# Mutating a minibinder against a carboxymuconolactone decarboxylase family protein

The surface this binder covers is mostly helical, with aliphatic and aromatic patches set among charged side chains and a proline-rich tail at one edge. It belongs to a bacterial protein of the carboxymuconolactone decarboxylase family.

Target sequence: MEQALAQLLRLRVAQINNCSYCLLVHHAAARTADIPPSKIETLTAWWETHLFTEEERAALAYAEALTRAADATVNSRIQEAHDRMATHFTEDEILEIAAVVINMNIWTRLKLAEGAMPTTAPPV

Starting binder, 63 residues: QRRFDEVISELVRVFTKSERALAVILRKIRTNPGISPADLEADLKAFLEFMAEAEEIDRRARQ

All structures and binding outcomes here are computed, and none has been checked by experiment. Each step mutates the running best, initially the starting binder, and is compared with it. Mutations carry forward only where stated.

## Step 1: L26I

Problem: Does L26I, an isomer swap in helix 1, matter?

Solution: Predicted binding is far weaker. Binder Leu26 rests against target Ala99, whereas the variant cannot be placed reliably. Isoleucine's branch near the backbone may spoil the fit.

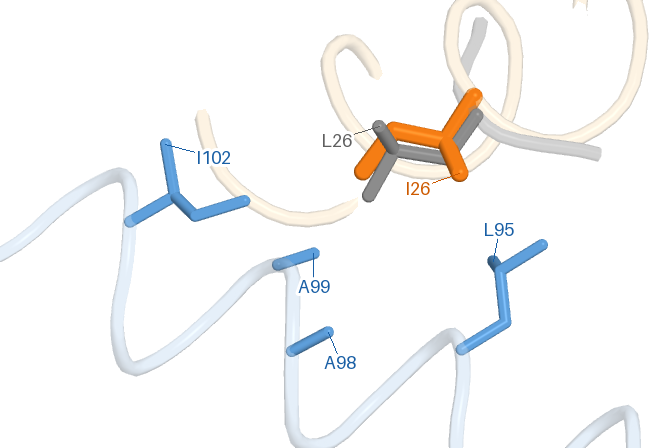
L26I near target Leu95, Ala99 and Ile102, with the old side chain gray, the new one orange and target residues blue. Only one of the repeated predictions is pictured each time, with dashes for its possible hydrogen bonds; the text counts only contacts that most of the models share.

## Step 2: A61I

Problem: What does A61I do near the end of helix 2?

Solution: Computed binding goes up. Binder Ala61 had no stable contact, but isoleucine reaches target Tyr21, probably burying more of its ring. A61I is kept.

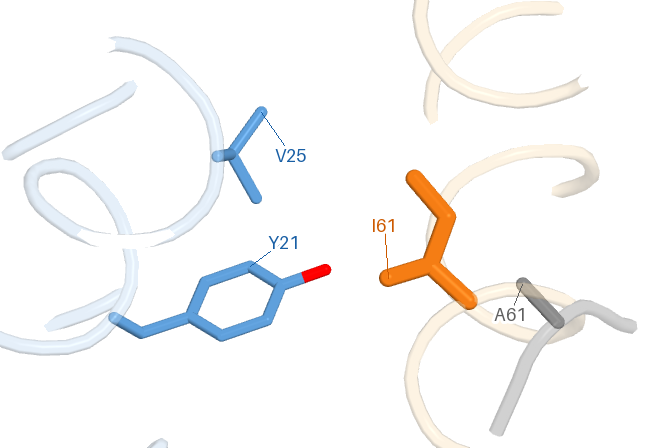
A61I beside target Tyr21 and Val25.

## Step 3: S9A+F15M

Problem: How does S9A+F15M fare in helix 1?

Solution: Predicted binding is essentially unchanged. Binder Phe15 touched target Arg10, His26 and Trp107, while methionine retains only His26. Binder Ala9 loses serine's glancing contact with target Thr32. New contacts, including a hydrogen bond from binder Thr16 to target Arg10, may compensate.

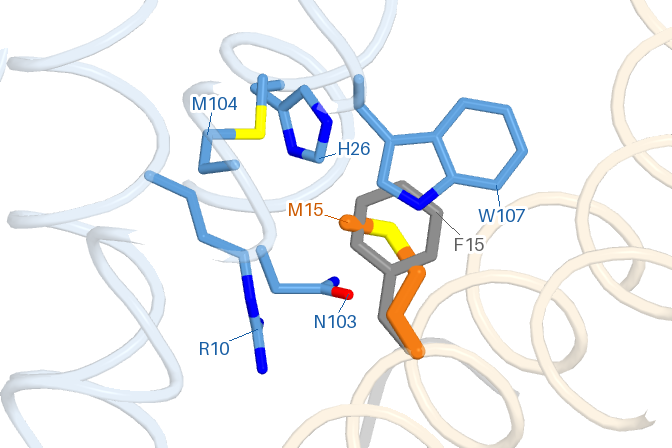
F15M among target Arg10, His26 and Trp107.

## Step 4: D5M

Problem: What follows when D5M removes a charge early in helix 1?

Solution: Predicted binding is reduced. Binder Asp5 had no steady partner, and methionine lies against target Ala28 and Thr32. These added contacts do not explain the decline.

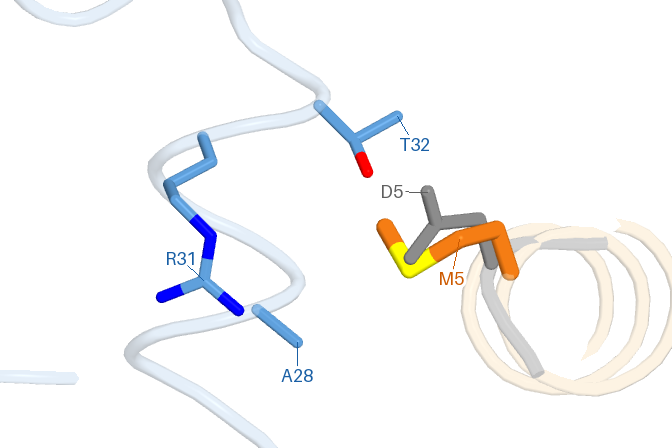
D5M near target Ala28, Arg31 and Thr32.

## Step 5: E55L

Problem: Does E55L in helix 2 make a difference?

Solution: It is predicted to be harmless. Leucine keeps glutamate's contact with target Trp107, losing both a salt bridge to target Lys111 and a like-charge approach to target Glu114. The lost attraction and repulsion may cancel.

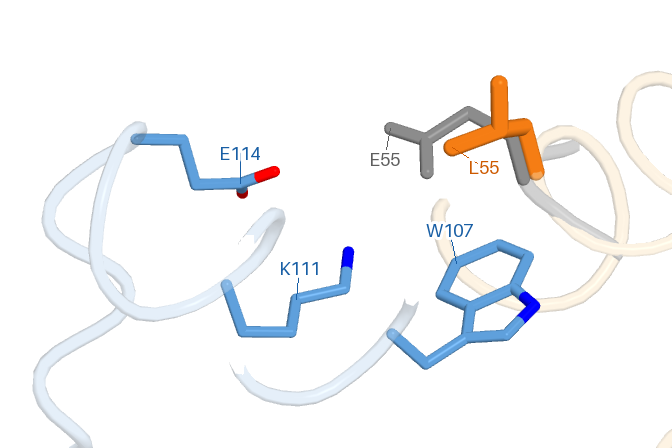
E55L with target Trp107, Lys111 and Glu114.

## Step 6: R27N

Problem: What is the effect of R27N, late in helix 1?

Solution: Computed binding goes down. The short, neutral asparagine still touches target Leu95 but lacks arginine's salt bridge to target Asp92, the likely cause.

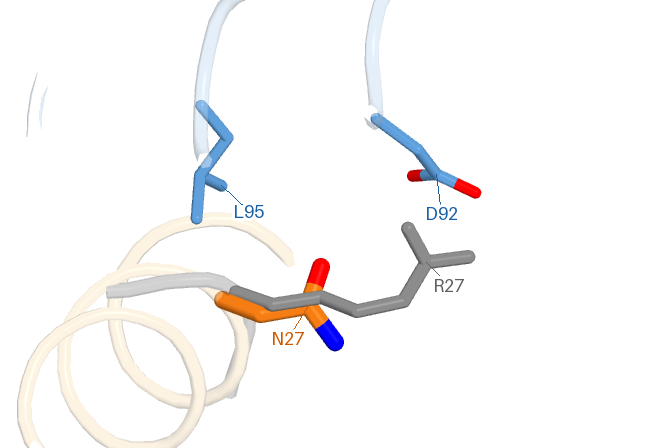
R27N beside target Asp92 and Leu95.

## Step 7: F4L+V12N+R20L

Problem: What does F4L+V12N+R20L do along helix 1?

Solution: It is predicted to weaken binding. Binder Leu4 keeps target Pro123 but loses phenylalanine's contacts with Ala28 and Pro122. Binder Asn12 hydrogen-bonds to target Gln7, which valine only grazed, and binder Leu20 loses a faint contact with target Glu96. Lost aromatic packing is a plausible cause, though not isolated.

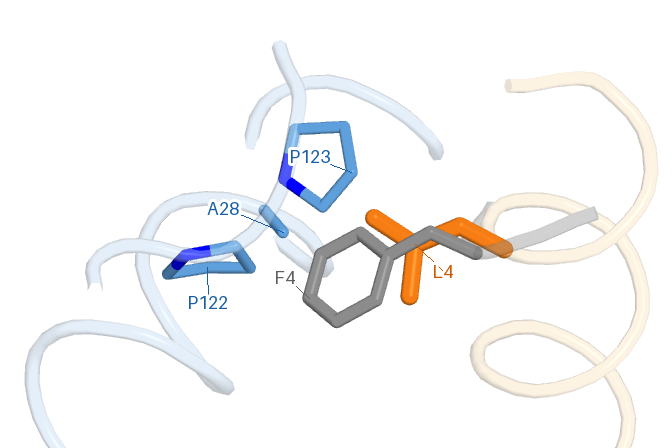
F4L near target Ala28, Pro122 and Pro123.

## Step 8: R27K

Problem: How does R27K compare with the running best?

Solution: Computed binding stays about level. Like arginine, lysine pairs with target Asp92 and lies along Leu95. Together with step 6, this suggests that a long, positive side chain is what counts.

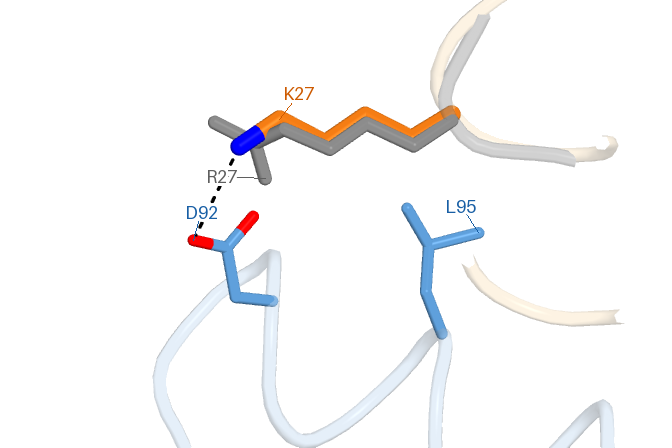
R27K beside target Asp92 and Leu95.

## Step 9: L11V+F15L+A23M

Problem: What comes of L11V+F15L+A23M, all nonpolar swaps in helix 1?

Solution: Predicted binding is greatly reduced. Binder Val11 loses a light touch on target Val25, and binder Leu15 holds target Trp107 but gives up Arg10 and His26. Binder Met23 adds target Leu95 to its Glu96 contact, while binder Ile61 leaves target Tyr21. The lost packing may outweigh the gains, but no single mutation can be blamed.

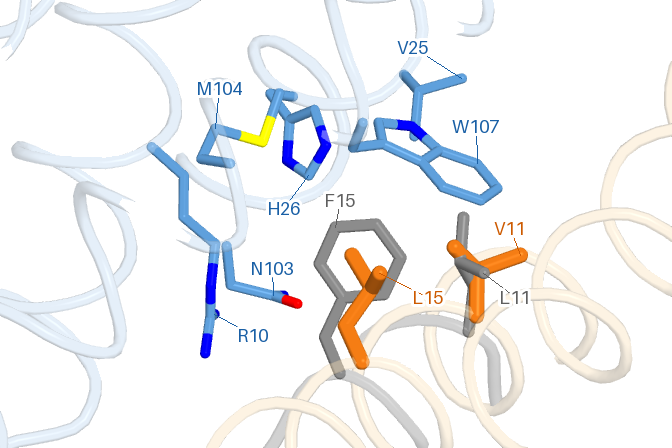
F15L and L11V among target Arg10, Val25, His26 and Trp107.

## Step 10: D5E+R20I+D58T

Problem: How does D5E+R20I+D58T, spanning both helices, turn out?

Solution: Computed binding drops sharply, and no dependable complex emerges. Binder Asp5 and Arg20 had little contact, but binder Asp58 hydrogen-bonded to target Tyr21 and paired with Lys111. Neutral threonine cannot form that salt bridge, making D58T the leading suspect.

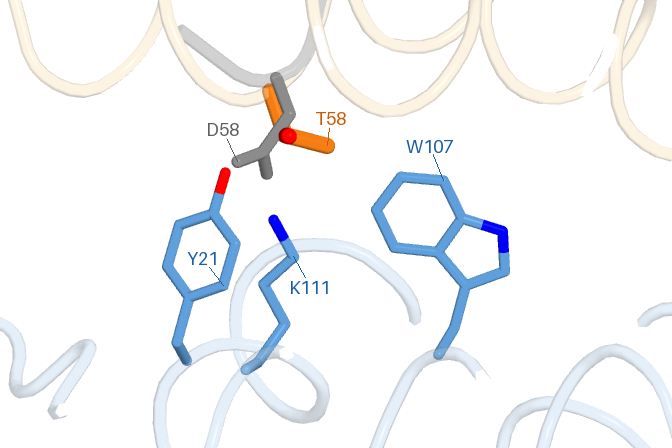
D58T laid onto the earlier design's pose, near target Tyr21, Trp107 and Lys111.

## Step 11: Q1S+T31H

Problem: What does Q1S+T31H do at the N-terminus and late in helix 1?

Solution: Predicted binding is stronger. Binder Gln1 leaned on target Val124, whereas serine forms a backbone-to-backbone hydrogen bond with it, perhaps steadying the tail. Binder position 31 has no lasting contact before or after, though its contribution cannot be excluded. Both mutations carry forward.

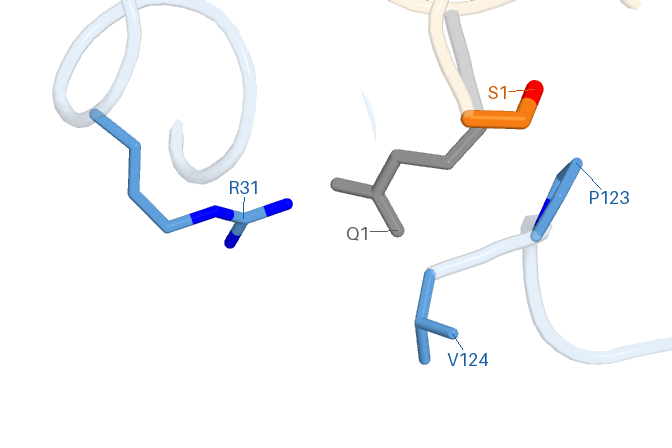
Q1S near target Arg31, Pro123 and Val124.

## Step 12: I8V+F15M+R27K

Problem: What happens with I8V+F15M+R27K in helix 1?

Solution: Predicted binding is improved. Binder Val8 preserves contacts with target Val25, Ala28 and Ala29. Binder Met15 keeps target His26 and Trp107 but leaves Arg10, which hydrogen-bonds to binder Thr16. Binder Lys27 moves its salt bridge from target Asp92 to Glu96, and Asp92 hydrogen-bonds to binder His31. This rearranged polar network may explain the gain, which belongs to the combination. All three are kept.

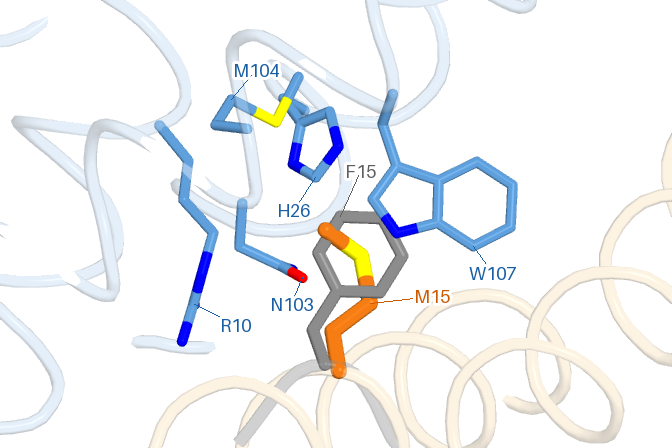
F15M with target Arg10, His26 and Trp107.

## Step 13: L22K+I61R+R62N

Problem: What results from L22K+I61R+R62N, across both helices?

Solution: Predicted binding is much weaker, with no trustworthy placement. Binder Leu22 had covered target Ala99 and Ile102. Binder Ile61 and Arg62 had touched target Tyr21, with the arginine also bridging to target Glu114. Putting charges on nonpolar surfaces and removing that bridge could each contribute.

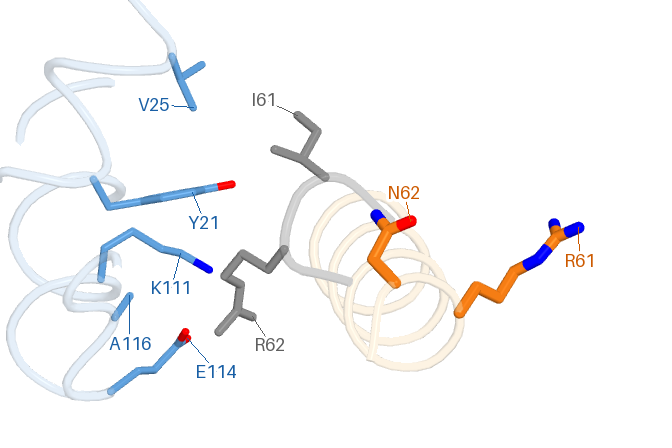
R62N and I61R laid onto the earlier design's pose, near target Tyr21, Lys111 and Glu114.

## Step 14: L11R

Problem: What if L11R adds a charge to helix 1?

Solution: Computed binding hardly moves. Binder Leu11 only brushed target Val25, and arginine lies against target Trp107. The position may be peripheral enough to leave the charge in water.

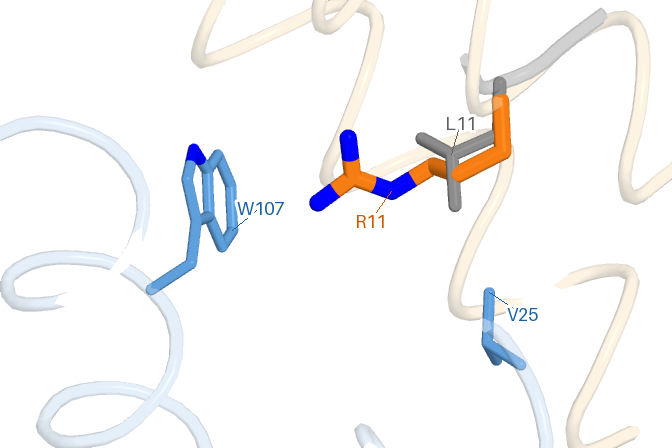
L11R near target Val25 and Trp107.

## Step 15: E19D+A23S+E55S

Problem: How do the short side chains of E19D+A23S+E55S fare?

Solution: Predicted binding is about the same. Binder Asp19 preserves the salt bridge to target Arg10 and hydrogen-bonds to Asn103. Binder Ser23 still meets target Glu96. Binder Ser55 only skims target Trp107 and sheds both the Lys111 attraction and the Glu114 repulsion, echoing step 5.

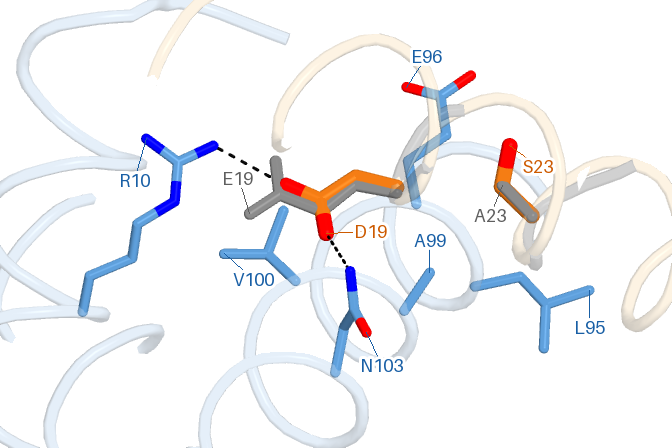
E19D and A23S near target Arg10, Glu96 and Asn103.

## Step 16: E6R+L11Q

Problem: What does E6R+L11Q do in helix 1?

Solution: Computed binding goes down steeply. Binder position 6 still has no steady partner. Binder Gln11 goes beyond leucine's light contact, touching target Val25 and His26 and making backbone hydrogen bonds with Gln7 and Arg10. However, binder Ser1, Asp5 and Val8 lose contacts, suggesting an unfavorable shift of the helix.

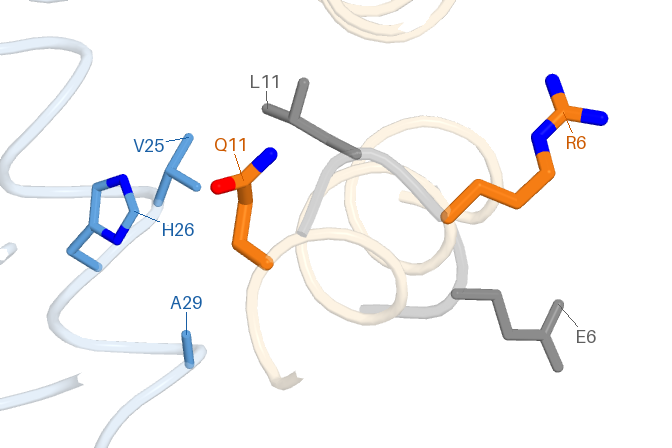
L11Q and E6R near target Val25, His26 and Ala29, with the old binder laid onto the new pose.

## Step 17: E19R+E55D

Problem: What follows from E19R+E55D, one mutation in each helix?

Solution: The pair is predicted to be very harmful, leaving no reliable complex. Binder Glu19 paired with target Arg10, which arginine would probably repel. Binder Glu55, beside target Trp107 and Lys111, has tolerated other replacements, so the charge reversal is the likelier cause.

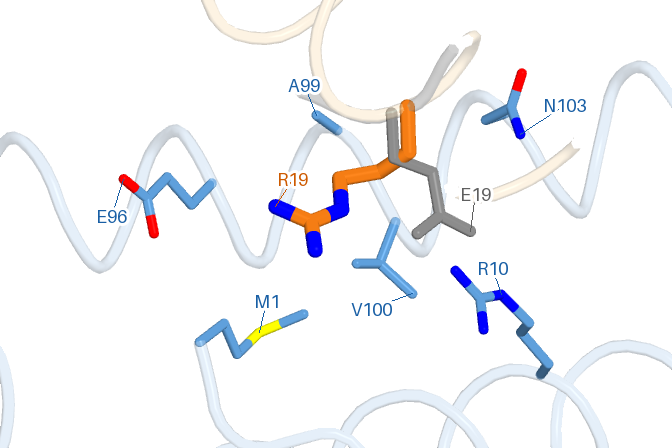
E19R near target Arg10, Val100 and Asn103.

## What this target wants

The overall best comes from step 12 and carries Q1S+I8V+F15M+R27K+T31H+A61I. Its interface is confidently modelled, and its predicted binding is far stronger than the starting binder's.

Final sequence: SRRFDEVVSELVRVMTKSERALAVILKKIRHNPGISPADLEADLKAFLEFMAEAEEIDRRIRQ

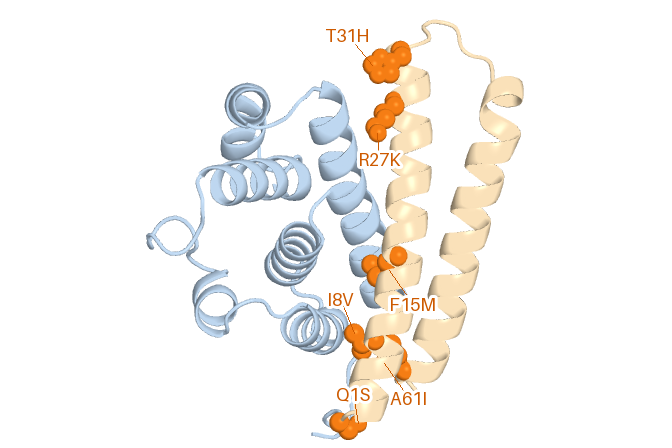
The final complex, with the target pale blue, the binder pale orange and side chains that differ from the start as orange spheres.

For packing, the predictions favor leucines at binder positions 22 and 26 over target Ala99, and isoleucine at 61 against target Tyr21. Evidence from combined mutations also supports phenylalanine at binder position 4, valine or isoleucine at 8, and methionine or phenylalanine at 15.

For polar contacts, they favor an acid at binder position 19 facing target Arg10, lysine or arginine at 27 facing target Asp92 or Glu96, and aspartate at 58 facing target Tyr21 and Lys111. Binder Ser1 and His31 are favored as a pair, while position 55 accepts leucine or serine.

The predictions argue against binder Ile26, Asn27 and Met5 and, less directly, against positive charges at 19, 22 or 61 and the E6R+L11Q pair. Extra contacts alone do not ensure stronger predicted binding.